The target is a pyridoxamine 5'-phosphate oxidase N-terminal domain-containing protein from Actinomycetes.

Target sequence: MATWQRFEDEAGGLATEVRRIFLASRGHVLATLRRDGSPRVSGVEVAFQGADLTFGSMLGARKAQDLARDGRFALHSTPAEGGDAKISGVAVELLAEGDSHLFRFDLAEVVHTALGEDGKHLLIRLWRPGLAVEEFRRY

Starting minibinder: MKKYGMTKEEAIEEYESAYEYILSLAEKLGYSPNDPAVRLYLERQMAFLKAMIAMAKDDDEFFFY

Modelled complex:
């Protein structure tokens, strides 16, 4: 698992693009696990706070209760110019100011999908902590 | 209702704006049987956004729970 800062340090331009995509919209999609292990899909706002990609919620939010019990998540950006990004990993609860939850997303995998340079194929970039960015093209 | 984050109406507006962007991109690029990966990707993004709009409309608590 890695912090957002490690992703920036290791992946450079990919991290810049993924950050821009998540900042282009306020709302994104989060998948979490219910108590019985079944999936939950919910909307989420994310933020960049220092070294971290974070999300906050009101007390009692079901996605926050899910993550407090089992931190495994998948996060899908709203599509934007430059494509979309998917992140998976483990969320870790942080101390929050006031009556709210705050989580840090620790990253296991980042996938960026965009149009290739000719607009006639896809460029897919994959990062995992400690590994070089991999590129795949789909026609 | 809203004590933290975006409202249902704000979320729907963002998803609709993203949908219109993807639709305009699809129209600009055209539809060609020789570009199946791009066509499928754009269709999937439009379907994804339609699903998100529907969920936001059907569930006032979508962004809070």
């Amino acid at each position: 698992m890695a912090t957002w800062q490690r992703f920036e340090d290791e992946a450079g331009g990919l991290a810049t693009e993924v950050r821009r995509i998540f900042l282009a919209s306020r709302g994104h999609v989060l998948a979490t696990l219910r108590r019985d292990g079944s999936p939950r899909v919910s909307g989420v706002e994310v933020a960049f706070q220092g070294a971290d990609l974070t999300f906050g919620s009101m007390l009692g939010a079901r996605k926050a209760q899910d993550l407090a019990r089992d931190g495994r998540f998948a996060l899908h950006s709203t599509p934007a110019e430059g494509g979309d990004a998917k992140i998976s990993g483990v969320a870790v609860e942080l101390l929050a100011e006031g009556d709210s939850h705050l989580f840090r997303f620790d990253l296991a995998e980042v996938v960026h999908t965009a149009l290739g340079e000719d607009g006639k194929h896809l460029l897919i970039r994959l990062w995992r902590p400690g590994l070089a960015v991999e590129e795949f093209r789909r026609y | 209702m809203k004590k933290y984050g975006m409202t249902k109406e704000e979320a729907i507006e963002e998803y609709e704006s993203a949908y219109e962007y993807i639709l305009s991109l699809a129209e600009k690029l055209g539809y060609s049987p020789n570009d199946p990966a791009v066509r499928l990707y754009l269709e999937r993004q439009m379907a994804f956004l339609k699903a998100m709009i529907a969920m936001a409309k059907d569930d006032d608590e979508f962004f809070f729970y």

All structures and outcomes here are computed predictions, and none has been confirmed by experiment.

## Mutant 1: E14N

With E14N, the binder is predicted to bind the target far more avidly. In the binder's first helix, E14 lies against target S25 and R26 and hydrogen bonds to the backbone of R26 and G27. Asparagine keeps those bonds and settles against G27, while binder Y15 gains contact with G27 and a hydrogen bond to the target's H28 backbone. A shorter, neutral amide probably suits this close approach to backbone better than a carboxylate does. This mutant becomes the template, the design on which further mutations are made.

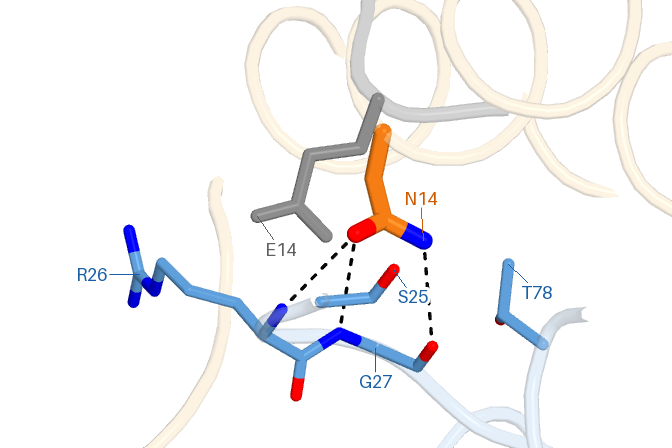
E14N beside target S25, R26, G27 and T78, with the old side chain gray, the new one orange and target residues blue. Dashes in these pictures mark polar contacts in a single prediction; the text goes by what most predictions agree on, which may be fewer bonds.

## Mutant 2: M6L, Y21F, Y65N

The M6L, Y21F, Y65N variant is predicted to bind about as well as the template, which stays. In the binder's N-terminal loop, L6 keeps methionine's contacts with target R26 and E45 but loses G27. F21 rests on target A80 and E81 as tyrosine does, suggesting that the hydroxyl adds little. At the C-terminus, N65 trades backbone hydrogen bonds with target R62 and K63 for one with M58, and makes a different hydrogen bond to K63.

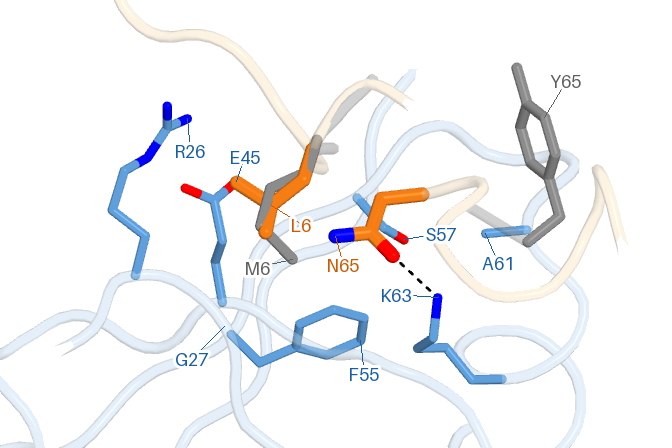
Y65N and M6L near target R26, G27, E45, S57 and K63, with the old binder laid onto the new pose.

## Mutant 3: G5N, D35W, V38W

The predicted affinity of the G5N, D35W, V38W variant comes out far behind the template's. Binder position 5 keeps its backbone hydrogen bond to target E45, and position 35 still touches target K120. At 38, in the second helix, valine fits against target L115, K120 and H121, whereas tryptophan loses H121. The large ring may not fit a site that suits valine, though any of the three mutations could contribute.

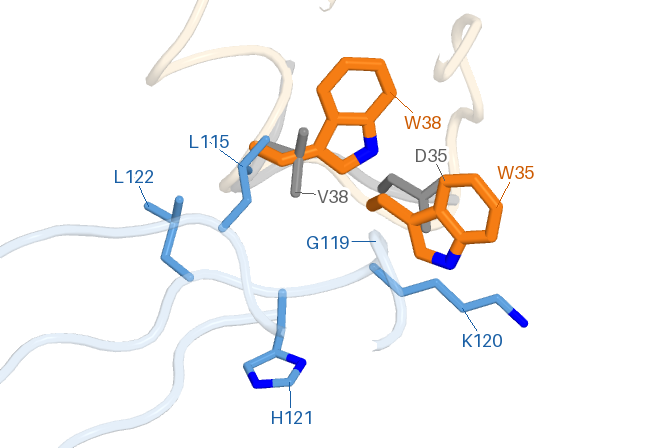
V38W and D35W near target L115, K120, H121 and L122.

## Mutant 4: F64Q

For the F64Q variant, the modelled interface binds much as before, so the template is kept. F64, in the binder's C-terminal tail, only grazes target A61, and glutamine only grazes target K63. With so little of the ring engaged, a polar replacement presumably has little to lose.

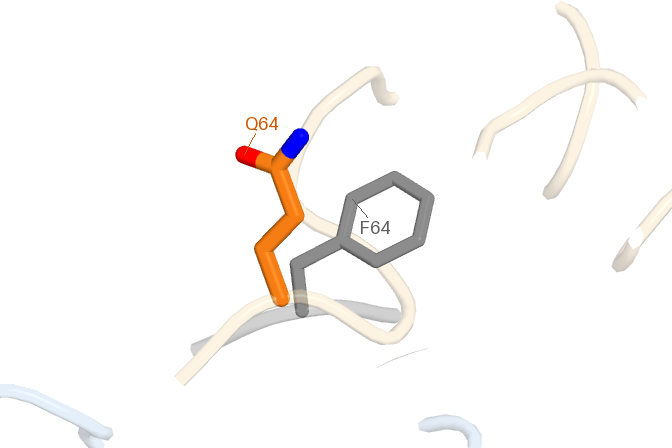
F64Q, with no target residue near enough to be drawn.

## Mutant 5: Y15H

If Y15H is tested, it is expected to come out about level with the template, and it is not carried forward. Histidine gives up tyrosine's packing against target G27 and its hydrogen bond to the H28 backbone, and merely brushes G27 and T78. This suggests that those tyrosine contacts are dispensable, even though they appeared along with the gain from E14N.

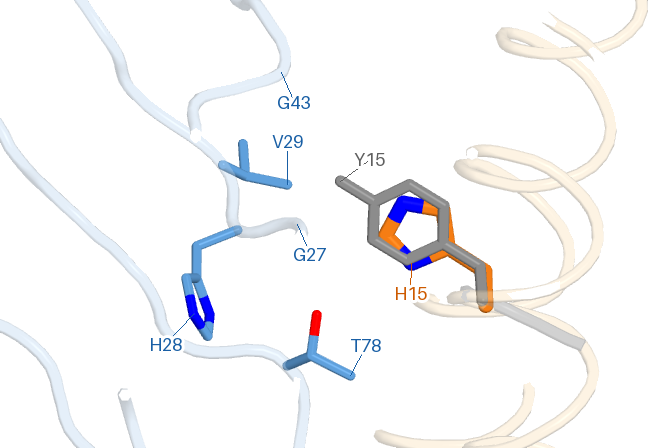
Y15H near target G27, H28, V29 and T78.

## Mutant 6: V38E, Q45R, Y65M

With V38E, Q45R and Y65M, the binder is predicted to bind less avidly than the template. Binder E38 loses valine's close fit against target L115, K120 and H121, only skimming G119 and K120. Binder R45 stays on target P79 and turns glutamine's hydrogen bond with D84 into a salt bridge. M65 keeps the backbone bonds to target R62 and K63. Replacing a nonpolar contact with a charge at 38 is a plausible cost, and the new salt bridge does not rescue the combination.

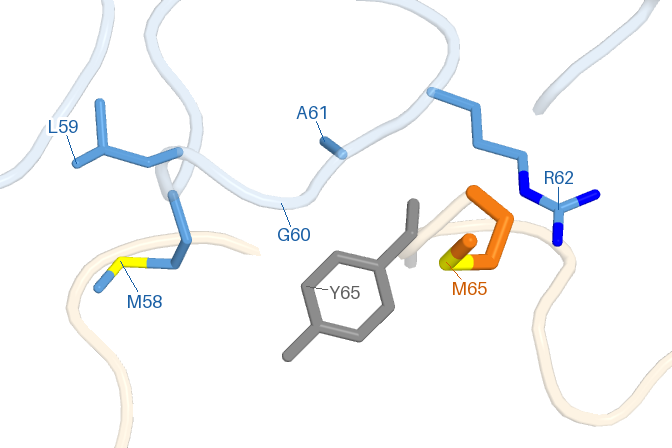
Y65M near target M58, A61 and R62.

## Mutant 7: A18G, A37L, F63P

The A18G, A37L, F63P variant is predicted to be a far weaker binder than the template. Binder position 18 has only slight contact with target T78 and P79 either way, but glycine may destabilize the first helix. In the second helix, L37 keeps alanine's contacts with target R138 and Y139 but loses L122, perhaps because it cannot sit as close. In the tail, P63 exchanges packing against target G43 for a backbone hydrogen bond to K63. The three effects cannot be separated.

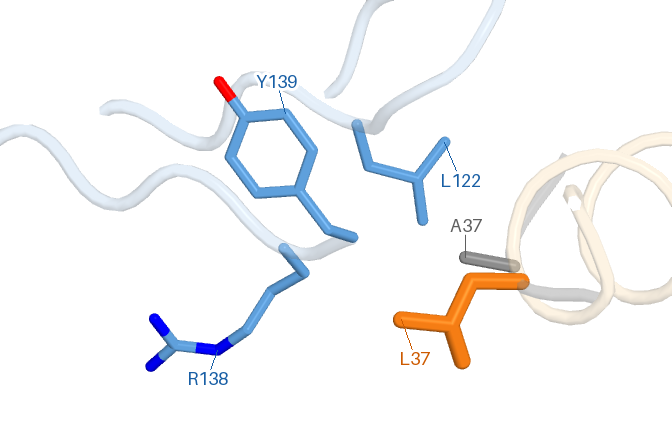
A37L beside target L122, R138 and Y139.

## Mutant 8: Y4V, N14T, A37V

The computed affinity of the Y4V, N14T, A37V variant falls far behind that of the template. Binder Y4 spans target G56, S57, M58 and S100, while valine reaches only S57 and M58. T14 still touches target G27 but lacks asparagine's hydrogen bonds to the R26 and G27 backbone. V37 keeps alanine's partners. The lost bonds at 14 and the reduced coverage at 4 are both reasonable suspects.

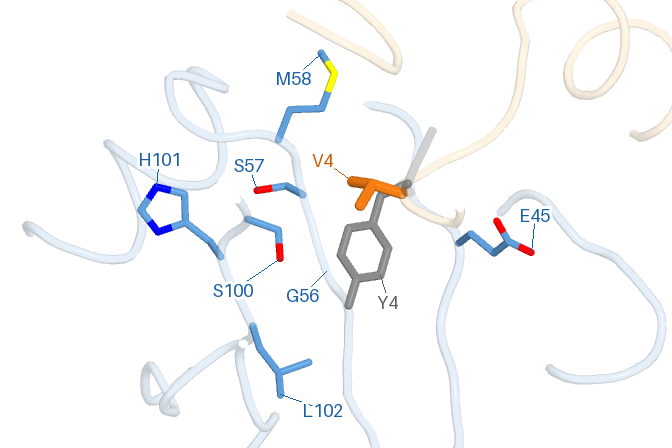
Y4V near target G56, S57, M58 and S100.

## Mutant 9: L29K

For the L29K variant, the interface is expected to bind essentially no differently, and the template stays. L29, in the binder's first helix, leans on target L115, whereas lysine finds no lasting partner. The contact is probably peripheral, since binder L25 and V38 also cover L115.

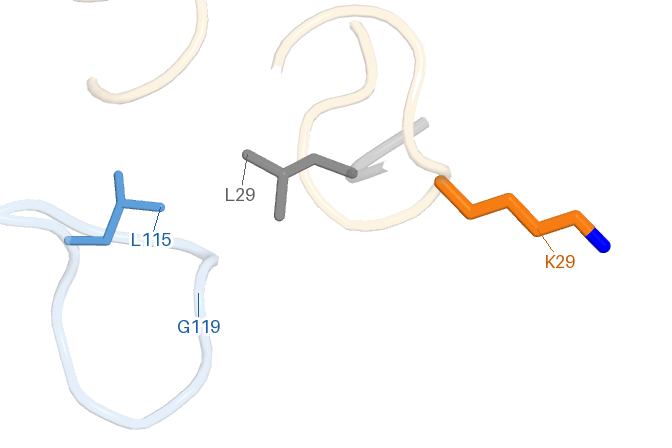
L29K near target L115 and G119.

## Mutant 10: L49I

If L49I is tested, it is predicted to come out far behind the template. Both side chains sit in the binder's second helix against target P79, and the only contact lost is a distant one, between binder Y65 and target A61. The contacts do not explain so large a drop. Isoleucine branches closer to the backbone, which may disturb the helix or its fit against the proline.

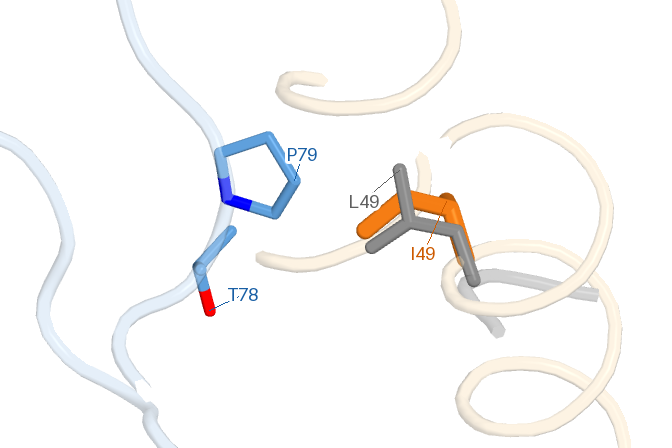
L49I beside target T78 and P79.

## Mutant 11: N14F

With N14F, the binder is expected to hold the target far less tightly. Phenylalanine touches more of the target, spreading over S25, R26, G27 and T78, but its ring cannot make asparagine's hydrogen bonds to the backbone. Binder Y15 also loses its bond to target H28. Taken with the glutamate and threonine results, this suggests that the site favors a compact amide, and that wider contact is no substitute.

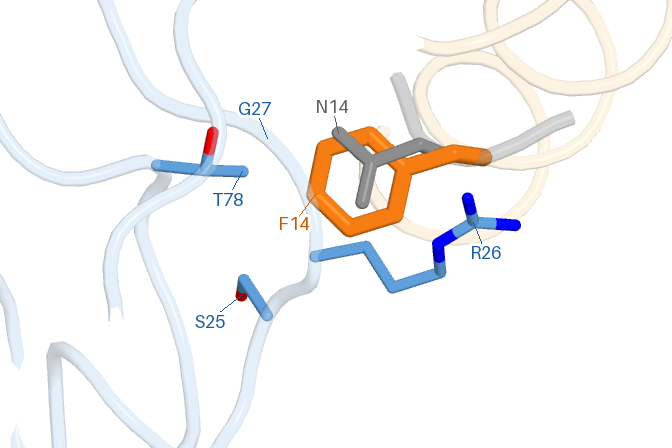
N14F beside target S25, R26, G27 and T78.

## Mutant 12: Y21N, E61F, F62Y

The Y21N, E61F, F62Y variant is a weaker binder than the template in the prediction. Binder N21 lets go of target A80 and E81, which the tyrosine ring covers. In the tail, F61 loses glutamate's salt bridge with target R62 and gains no steady contact. Binder Y62 leaves phenylalanine's place on target V41 and S42 and only brushes G43. Each mutation removes an interaction, so the cost may be shared.

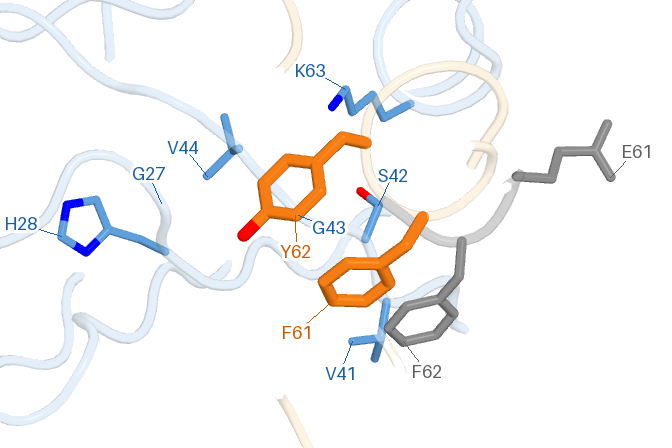
F62Y and E61F near target V41, S42, G43 and K63, with the old binder laid onto the new pose.

## Mutant 13: Y65L

The predicted affinity of the Y65L variant comes out about even with the template's, so tyrosine stays. The binder's terminal Y65 touches target A61 and forms backbone hydrogen bonds with R62 and K63, while leucine makes only glancing contact with these residues. Those bonds also disappear with Y15H at no evident cost, so the tip of the tail probably contributes little.

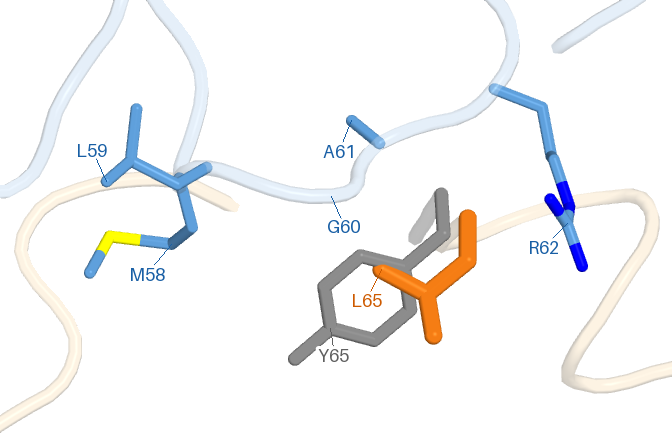
Y65L near target M58, A61 and R62.

## Mutant 14: Y4V, Y15L, Y65M

For the Y4V, Y15L, Y65M variant, the modelled interface binds far worse than the template's. Binder V4 retains only target S57. L15 loses tyrosine's contacts with target G27 and H28, and the neighboring N14 loses its hydrogen bond to target R26. M65 keeps the terminal backbone bonds. Since positions 15 and 65 each tolerate a single substitution, suspicion falls on Y4V, which also appears in mutant 8 but is never tested alone.

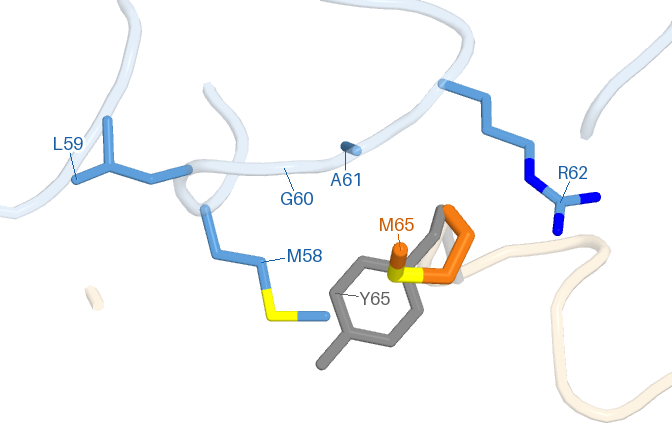
Y65M near target M58, A61 and R62.

## Mutant 15: Y4I, M6L, Y15F

If Y4I, M6L and Y15F are tested together, they are expected to come out ahead of the template. Binder I4 loses target S100 but keeps G56, S57 and M58, including the G56 contact that valine misses. L6 holds target R26 and E45. F15 leaves target G27 and H28 for the nonpolar V29. Binder N14 gains a hydrogen bond to target T78, and F48 gains contact with target H76. Better nonpolar packing around N14 may explain the improvement, though no single mutation can be credited. All three pass into the new template.

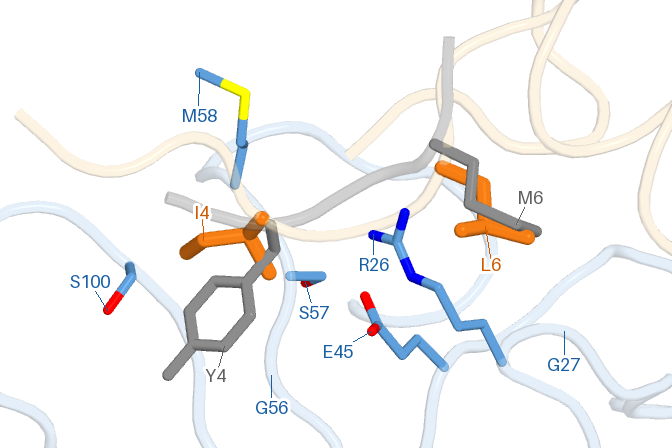
Y4I and M6L near target R26, E45, G56, S57 and M58.

## Mutant 16: Y41F, Q45F, F63N

With Y41F, Q45F and F63N, the binder is predicted to bind far less avidly than the new template. Binder Y41 and Q45, in the second helix, both hydrogen bond to target D84. The phenylalanines keep the nonpolar contacts, with target T113 and L122 at 41 and P79 at 45, but neither can donate a bond. Binder N63 swaps packing against target G43 for a backbone hydrogen bond. Leaving the D84 carboxylate beside a nonpolar ring and without its donors is a likely cost, although F63N may add to it.

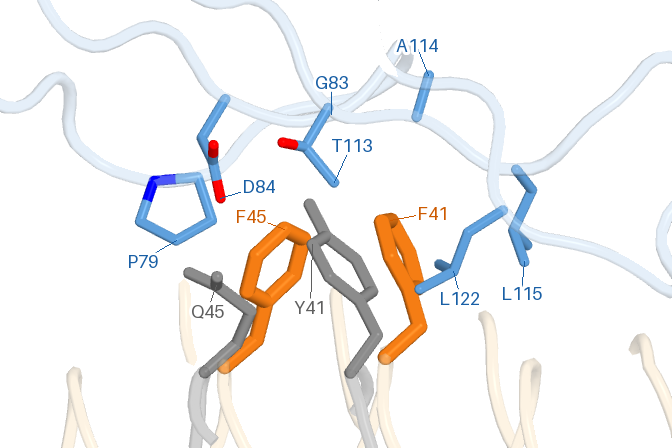
Y41F and Q45F near target P79, D84, T113, L115 and L122.

## Mutant 17: N14Y, A37N, V38Y

The N14Y, A37N, V38Y variant is expected to be a far weaker binder than the template. Its position on the target is too uncertain for new contacts to be described. The mutations replace the amide that bonds to target R26, G27 and T78, and enlarge the small side chains facing target L115, L122 and their neighbors. Crowding at both sites would fit the earlier results.

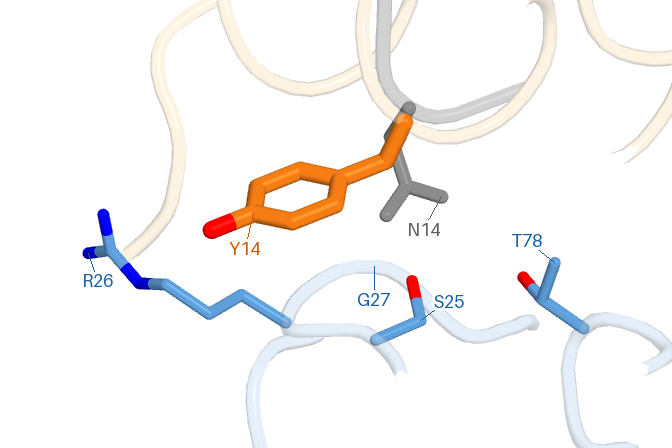
N14Y near target S25, R26, G27 and T78.

## What the target wants

The best design is mutant 15, which carries Y4I, M6L, E14N and Y15F. It is predicted to bind far better than the starting design, with a confidently modelled interface.

Final sequence: MKKIGLTKEEAIENFESAYEYILSLAEKLGYSPNDPAVRLYLERQMAFLKAMIAMAKDDDEFFFY

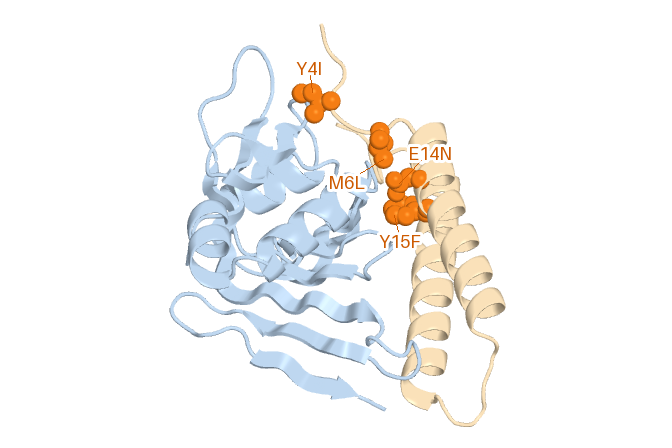
The final complex, with the target pale blue, the binder pale orange and the side chains that differ from the start as orange spheres.

The predictions most clearly favor asparagine at binder position 14, bonding to the target's R26 and G27 backbone, and leucine at 49, against target P79. Single mutations support both: glutamate or phenylalanine at 14 and isoleucine at 49 fare much worse.

The other preferences are inferred from combined mutations. The predictions favor hydrogen bond donors, binder Y41 and Q45, facing target D84, and small nonpolar side chains, A37 and V38, against the target surface around L115, L122 and Y139. They favor isoleucine at 4, covering target G56 to M58, together with L6 and F15. They also lean toward keeping a ring at 21 over target A80 and E81, and phenylalanines at 62 and 63 along the target strand from V41 to G43.

Binder positions 29, 64 and 65 appear tolerant, with no predicted gain from the substitutions tried. The changes to avoid, on these predictions, are large rings at 14, added bulk or charge at 37 and 38, valine at 4, and nonpolar replacements for the donors to target D84.